Fitting a nanobody to a helical face of a DUF86 protein

A surface that mixes charged and greasy side chains poses a double problem. A binder must cover the nonpolar groups while offering new partners to any charges it takes out of water. Our target, a DUF86 domain-containing protein, presents such a surface, a mostly helical patch where aspartates, glutamate, lysine and arginine lie among leucines, phenylalanine and methionine. All structures and outcomes here are computed predictions, untested by experiment.

The target sequence is: MKPDVVFLKHILDEIDFLLMATSGKTATDILEDGILQRACARSIEIIGEATKNVSFPLRKLNPQIQWKQFAAMRDKLIHQYFGVNWLIVWDVIENHLPGLRIEIGTLVTTLETTVSHHPIIKENSTP

The starting nanobody is: QVQLQESGGGLVQAGGSLRLSCAASGNTAGIGSIGWYRQAPGKEREFVAAIFLTGRTNYADSVKGRFTISRDNAKNTVYLQMNSLKPEDTAVYYCASGTLEYWGQGTQVTVSS

Co-folded model of the target and the binder:
């Protein structure tokens, strides 16, 4: 089993890639660029898969993160009968990933700081 | 917040090398990835290279094989090693966080023929 932080770092990598790849572009650009489409779809798949692998205890301690929505993101976007809905992909990148980036980034910082000093999350706090 | 500071720019002859540095300070714990961009006079800012939190790298086609990005996490510094420089590489080089929220002030690279 990989530590939760490994999956969280993969999520951060893919979000940063998507933000860089779409910088200065519009929704029309993704509709017209098959290479950008493939890159975006792949990064979204990786985010969804990594989200599924974050442990239940950590997810329960962080209910502000919409874990289920992001874990299901690949299936939701690819499950369209006629392929991928690129306008919804664009909306996710523009309007949802920046917030997720902040939350996952904060969580990684917390986990690495807590492990460095000592693991205090356990028995003294219950949701 | 976070401050990014570039250094290492200068004047160099074509075929030469430079190493740029991007030092991060302030609340750096959540920076993650760092990218390099450049802007030549009269042109749009363009992507050069990025290094991600996991160590994965990405390069613009125009610099592949000539530029290498690396990171020293202990120093919170990202390096851009630029080899086989061409006059077309002349630009102000900026480093930026992966969210593009934080940018350095830029460092001039001038490649003379």
């Amino acid at each position: 089993m990989k530590p939760d932080v490994v999956f969280l770092k993969h999520i951060l990598d893919e979000i940063d890639f998507l933000l860089m790849a779409t910088s200065g572009k519009t929704a029309t650009d993704i509709l017209e660029d098959g290479i950008l489409q493939r890159a975006c779809a792949r990064s979204i798949e990786i985010i969804g898969e990594a989200t599924k692998n974050v442990s239940f205890p950590l997810r329960k301690l962080n209910p502000q993160i919409q874990w289920k929505q992001f874990a299901a993101m690949r299936d939701k976007l690819i499950h369209q009968y006629f392929g991928v809905n690129w306008l919804i992909v664009w909306d996710v990148i523009e309007n949802h990933l920046p917030g997720l980036r902040i939350e996952i980034g904060t969580l990684v910082t917390t986990l690495e700081t807590t492990v460095s000093h000592h693991p205090i999350i356990k028995e003294n706090s219950t949701p | 917040q976070v401050q990014l500071q570039e250094s290492g720019g200068g004047l160099v002859q074509a075929g030469g090398s430079l190493r740029l540095s991007c030092a991060a300070s302030g609340n750096t714990a959540g920076i993650g990835s760092i990218g390099w961009y450049r802007q030549a006079p009269g042109k749009e800012r363009e992507f050069v290279a990025a290094i991600f939190l996991t160590g994965r790298t990405n390069y613009a086609d125009s610099v592949k094989g000539r530029f290498t990005i690396s990171r020293d996490n202990a120093k919170n510094t990202v390096y851009l090693q630029m080899n086989s420089l061409k006059p077309e590489d002349t630009a102000v080089y900026y480093c930026a966080s992966g969210t593009l929220e934080y940018w350095g002030q830029g460092t001039q690279v001038t490649v003379s023929s």

Residues are numbered sequentially along each chain, not by an antibody scheme. Each step makes a mutation in the parent, meaning the best binder so far.

We begin with N58E in CDR2, where the asparagine just grazes the target's F17. Introduce N58E and what you get is a decline in predicted binding. The complex has no reliable pose, so we can only suppose that a negative charge is unwelcome beside an aromatic ring on an acid-rich helix.

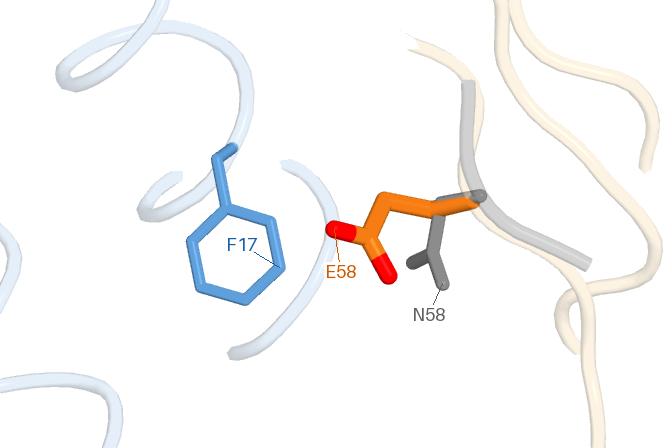
N58E is shown beside target F17, with the old side chain gray, the new one orange and target residues blue. Only one of the repeated predictions is pictured each time, with dashes for its possible hydrogen bonds; the text goes by what most predictions agree on, which may be fewer bonds.

Step 2 is T54S, also in CDR2. The threonine rests against target K9 and D13, and hydrogen-bonds to D13 through both backbone and side chain. Compared with the parent, the binder carrying T54S shows a loss of predicted affinity. Its placement is uncertain. Serine keeps the hydroxyl, so the missing methyl probably supplies packing or holds that hydroxyl in position.

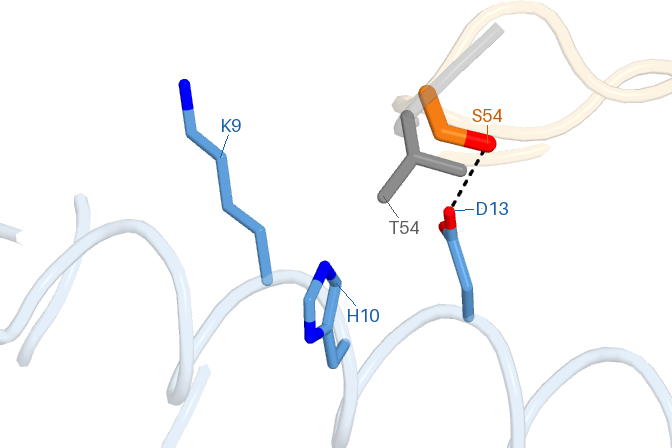
T54S is shown with target K9, H10 and D13.

Step 3, T99Y, changes a CDR3 threonine that lies against target L19 and R101. Judged against the parent, T99Y confers diminished binding in the prediction. No dependable pose emerges, and the ring may simply be too large for the space.

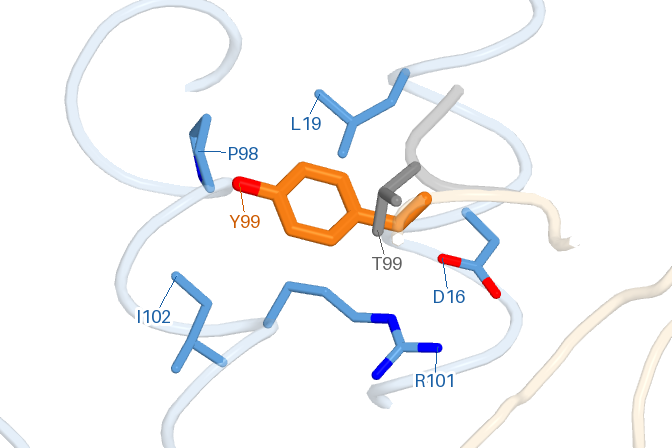
T99Y appears among target D16, L19, P98, R101 and I102.

Next door, G98A replaces a glycine that only brushes target D16, L19 and M20. With G98A included, the binder is expected to outbind the parent. The alanine packs against target D16 and M20. Its methyl plausibly fills a small gap, and it may also stiffen the loop. G98A is carried forward.

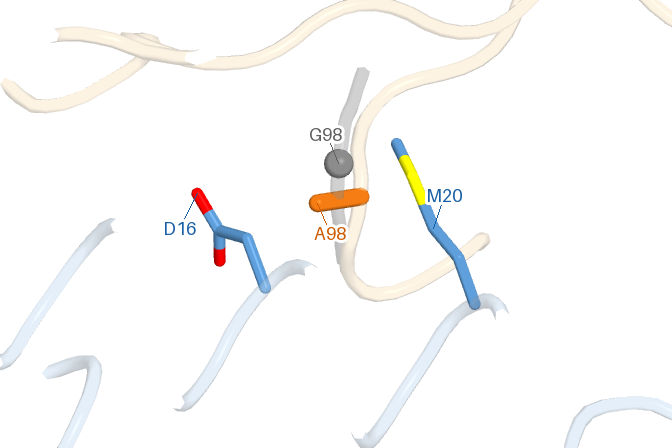
G98A is drawn with target D16 and M20.

Step 5, N58D, returns to the asparagine at the edge of target F17. N58D makes predicted binding much weaker, and the binder cannot be placed with confidence. Both acids fare poorly here despite their different lengths, which points to charge, perhaps repulsion from target D13 and E14.

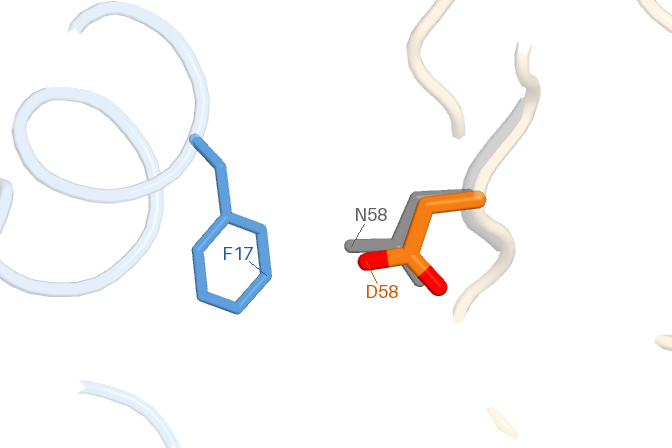
N58D is shown next to target F17.

Step 6 is F52Y, at a CDR2 phenylalanine that covers target D13, D16, F17 and M20. Introduce F52Y and you get a drop in computed binding, so the parent stands. The tyrosine touches the same residues, and the contacts do not explain the loss.

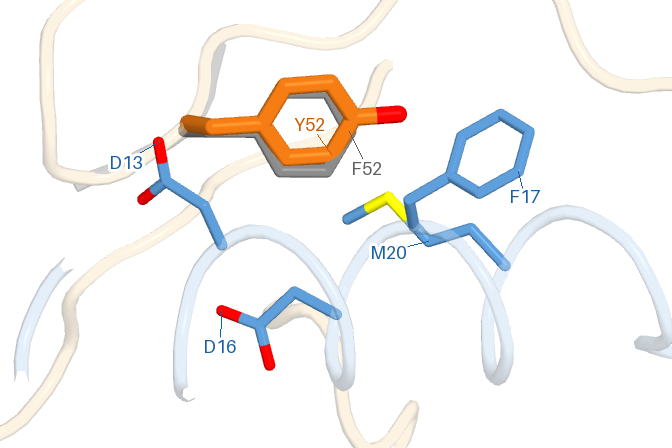
F52Y appears with target D13, D16, F17 and M20.

In CDR1, S33L replaces a serine that sits against target D16 and hydrogen-bonds to it. Relative to the parent, the S33L binder shows a loss of modelled affinity. There is no trustworthy pose to inspect, but leucine cannot make that hydrogen bond and probably crowds the carboxylate.

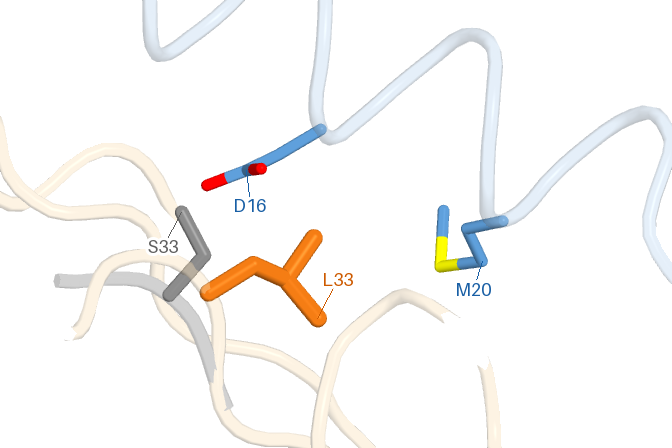
S33L is drawn beside target D16 and M20.

Step 8 is T99V. In the current parent, this threonine makes only light contact with target L19 and R101. Judged against that parent, T99V confers poorer predicted binding, with an uncertain pose. Valine has nearly the shape of threonine, so bulk alone cannot explain both mutations at this position. A hydroxyl close to the backbone may be what matters.

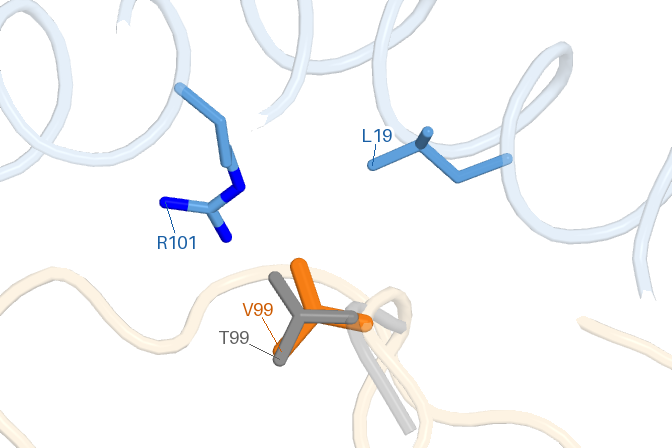
T99V is shown with target L19 and R101.

Step 9, S33F, puts an aromatic ring in place of the serine bonded to target D16. As long as S33F is present, the binder is predicted to underperform the parent. It settles into no convincing pose. As with leucine, the likely cost is added bulk together with a lost partner for the acid.

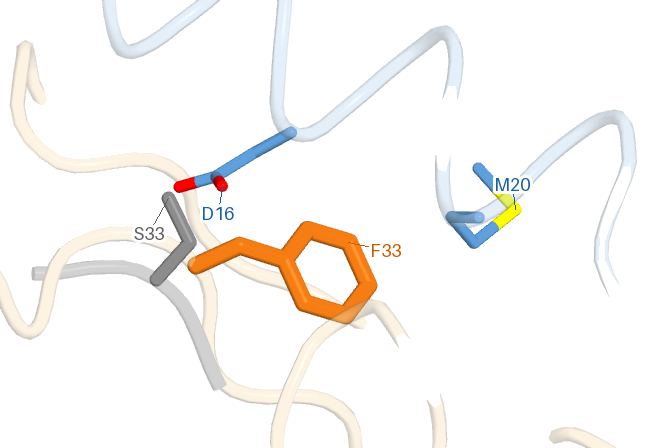
S33F appears beside target D16 and M20.

Step 10 is L100Q in CDR3, where the leucine leans on S23, a loop residue of the target. L100Q makes predicted binding stronger. The glutamine hydrogen-bonds to that serine, and an amide presumably suits a hydroxyl neighbor better than a hydrocarbon does. L100Q joins G98A in the parent.

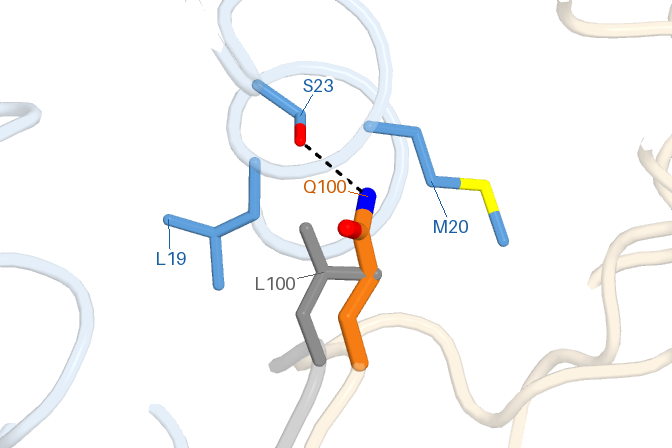
L100Q is drawn with target L19, M20 and S23.

Step 11, A29H, enlarges a CDR1 alanine that skims target T109. Introduce A29H and you get essentially no shift in predicted binding. The histidine meets that threonine more fully, but the contact may be too peripheral to matter. The parent keeps alanine.

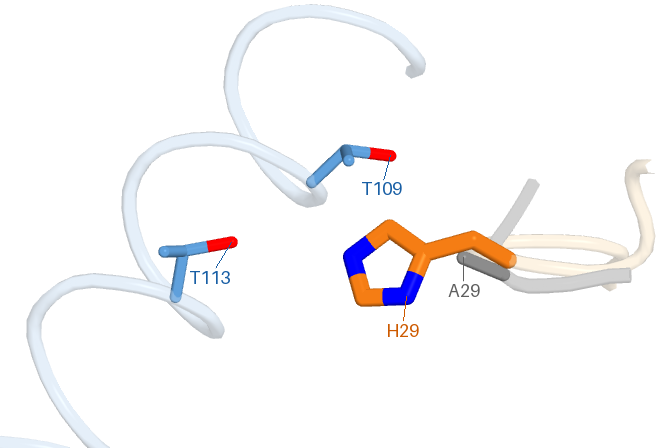
A29H is shown near target T109 and T113.

Step 12 makes F52Y in the G98A+L100Q parent, whose phenylalanine still covers target D13, D16, F17 and M20. Compared with this parent, the binder carrying F52Y shows a gain in predicted affinity, and the mutation is kept. Again the ring's partners are unchanged, so they do not explain the reversal from step 6. The two parents differ only by L100Q. That mutation may subtly alter how the binder sits, or the reversal may reflect variability in the prediction.

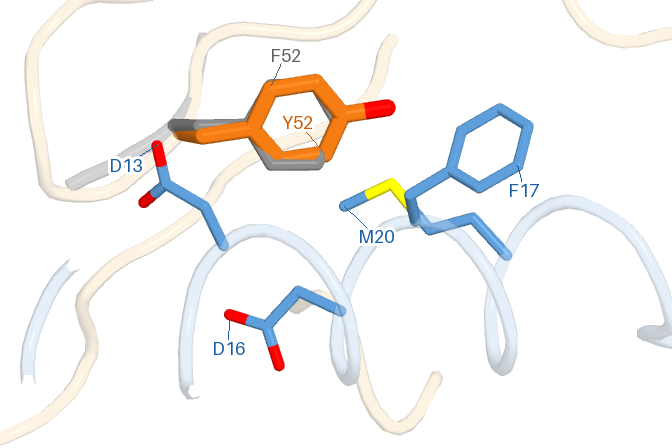
F52Y is drawn against target D13, D16, F17 and M20.

Step 13 is G32Y, at a CDR1 glycine with no consistent target contact. Judged against the parent, G32Y confers improved binding in the model. The tyrosine lies against target L12, R101 and G105, and probably helps by covering surface that glycine leaves bare. Other contacts shift too. The backbone hydrogen bond to target R101 passes from binder I31 to G30, and the binder's framework residue F47 meets target M20 as binder Y52 leaves it. G32Y is carried forward.

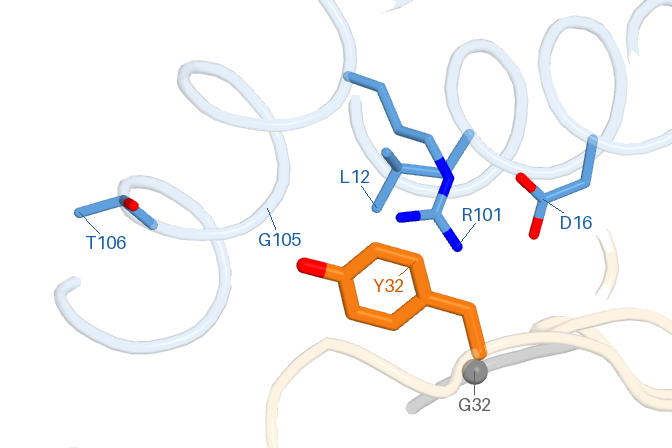
G32Y appears among target L12, D16, R101, G105 and T106.

Step 14, R56N, replaces the CDR2 arginine that forms a salt bridge with target E14. With R56N included, the binder is expected to track the parent closely. The asparagine hydrogen-bonds to target D13 instead, so one polar contact may compensate for the other. Arginine stays.

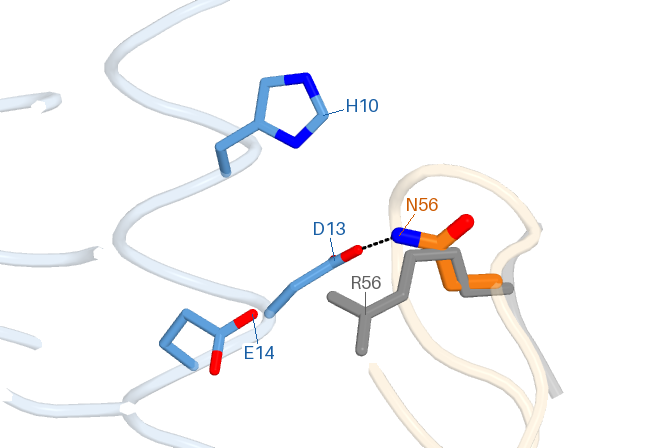
R56N is shown with target H10, D13 and E14.

Step 15 is Y52W, at the tyrosine now resting on target D13, D16 and F17. Y52W makes predicted binding far weaker and is not kept. Tryptophan retains those partners and reaches target M20, while binder T54 gains contact with target H10. However, binder F47 and A50 both lose target M20, and binder Y32 loses target G105. The larger ring seems to gain its contact by prying other residues away.

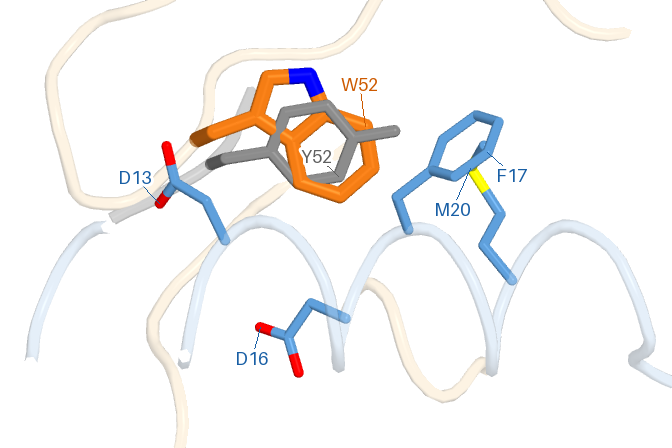
Y52W is drawn with target D13, D16, F17 and M20.

Step 16, S33R, places a positive charge at the serine that hydrogen-bonds to target D16. Introduce S33R and what you get is a steep decline in predicted binding, with no credible pose. Arginine could pair with an aspartate in principle, but all three larger residues lose here, which suggests there is too little room whatever the charge.

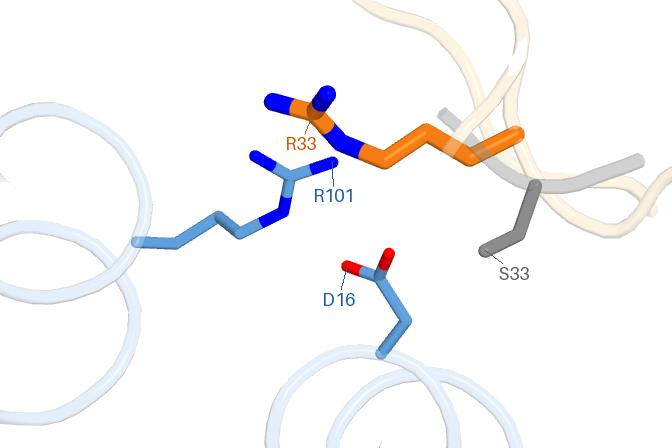
S33R appears with target D16 and R101.

The best design is therefore G32Y+F52Y+G98A+L100Q. It is predicted to bind far better than the start, and its interface is modelled with confidence.

Its sequence is: QVQLQESGGGLVQAGGSLRLSCAASGNTAGIYSIGWYRQAPGKEREFVAAIYLTGRTNYADSVKGRFTISRDNAKNTVYLQMNSLKPEDTAVYYCASATQEYWGQGTQVTVSS

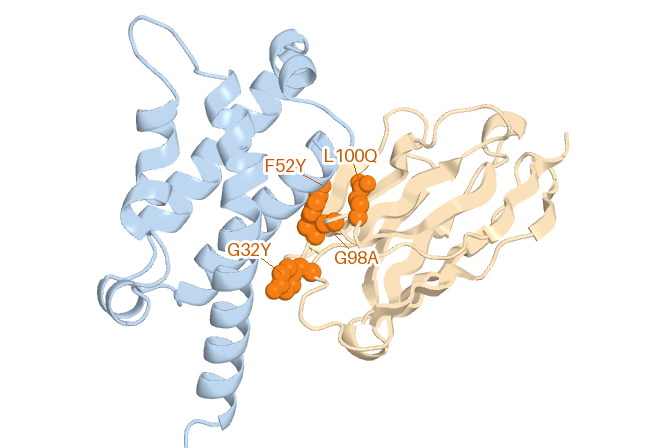
The whole final complex is shown with the target pale blue, the binder pale orange and the side chains that differ from the start as orange spheres.

What does this target want? Against its aspartates, the predictions favor small hydroxyl side chains, with binder S33 bonding to target D16 and binder T54 to target D13, aided by the backbone of binder L53 and T54. For packing, they favor tyrosine at binder position 32, alanine at 98 and a single aromatic ring at 52, where tyrosine comes out ahead only with L100Q present. Binder F47 and A50 help cover target M20. Toward the edges, they favor threonine at binder position 99 and glutamine at 100 to bond with target S23, while binder positions 29 and 56 tolerate the alternatives tried. They disfavor acids at binder position 58, bulk at 33, tryptophan at 52, serine at 54, and valine or tyrosine at 99.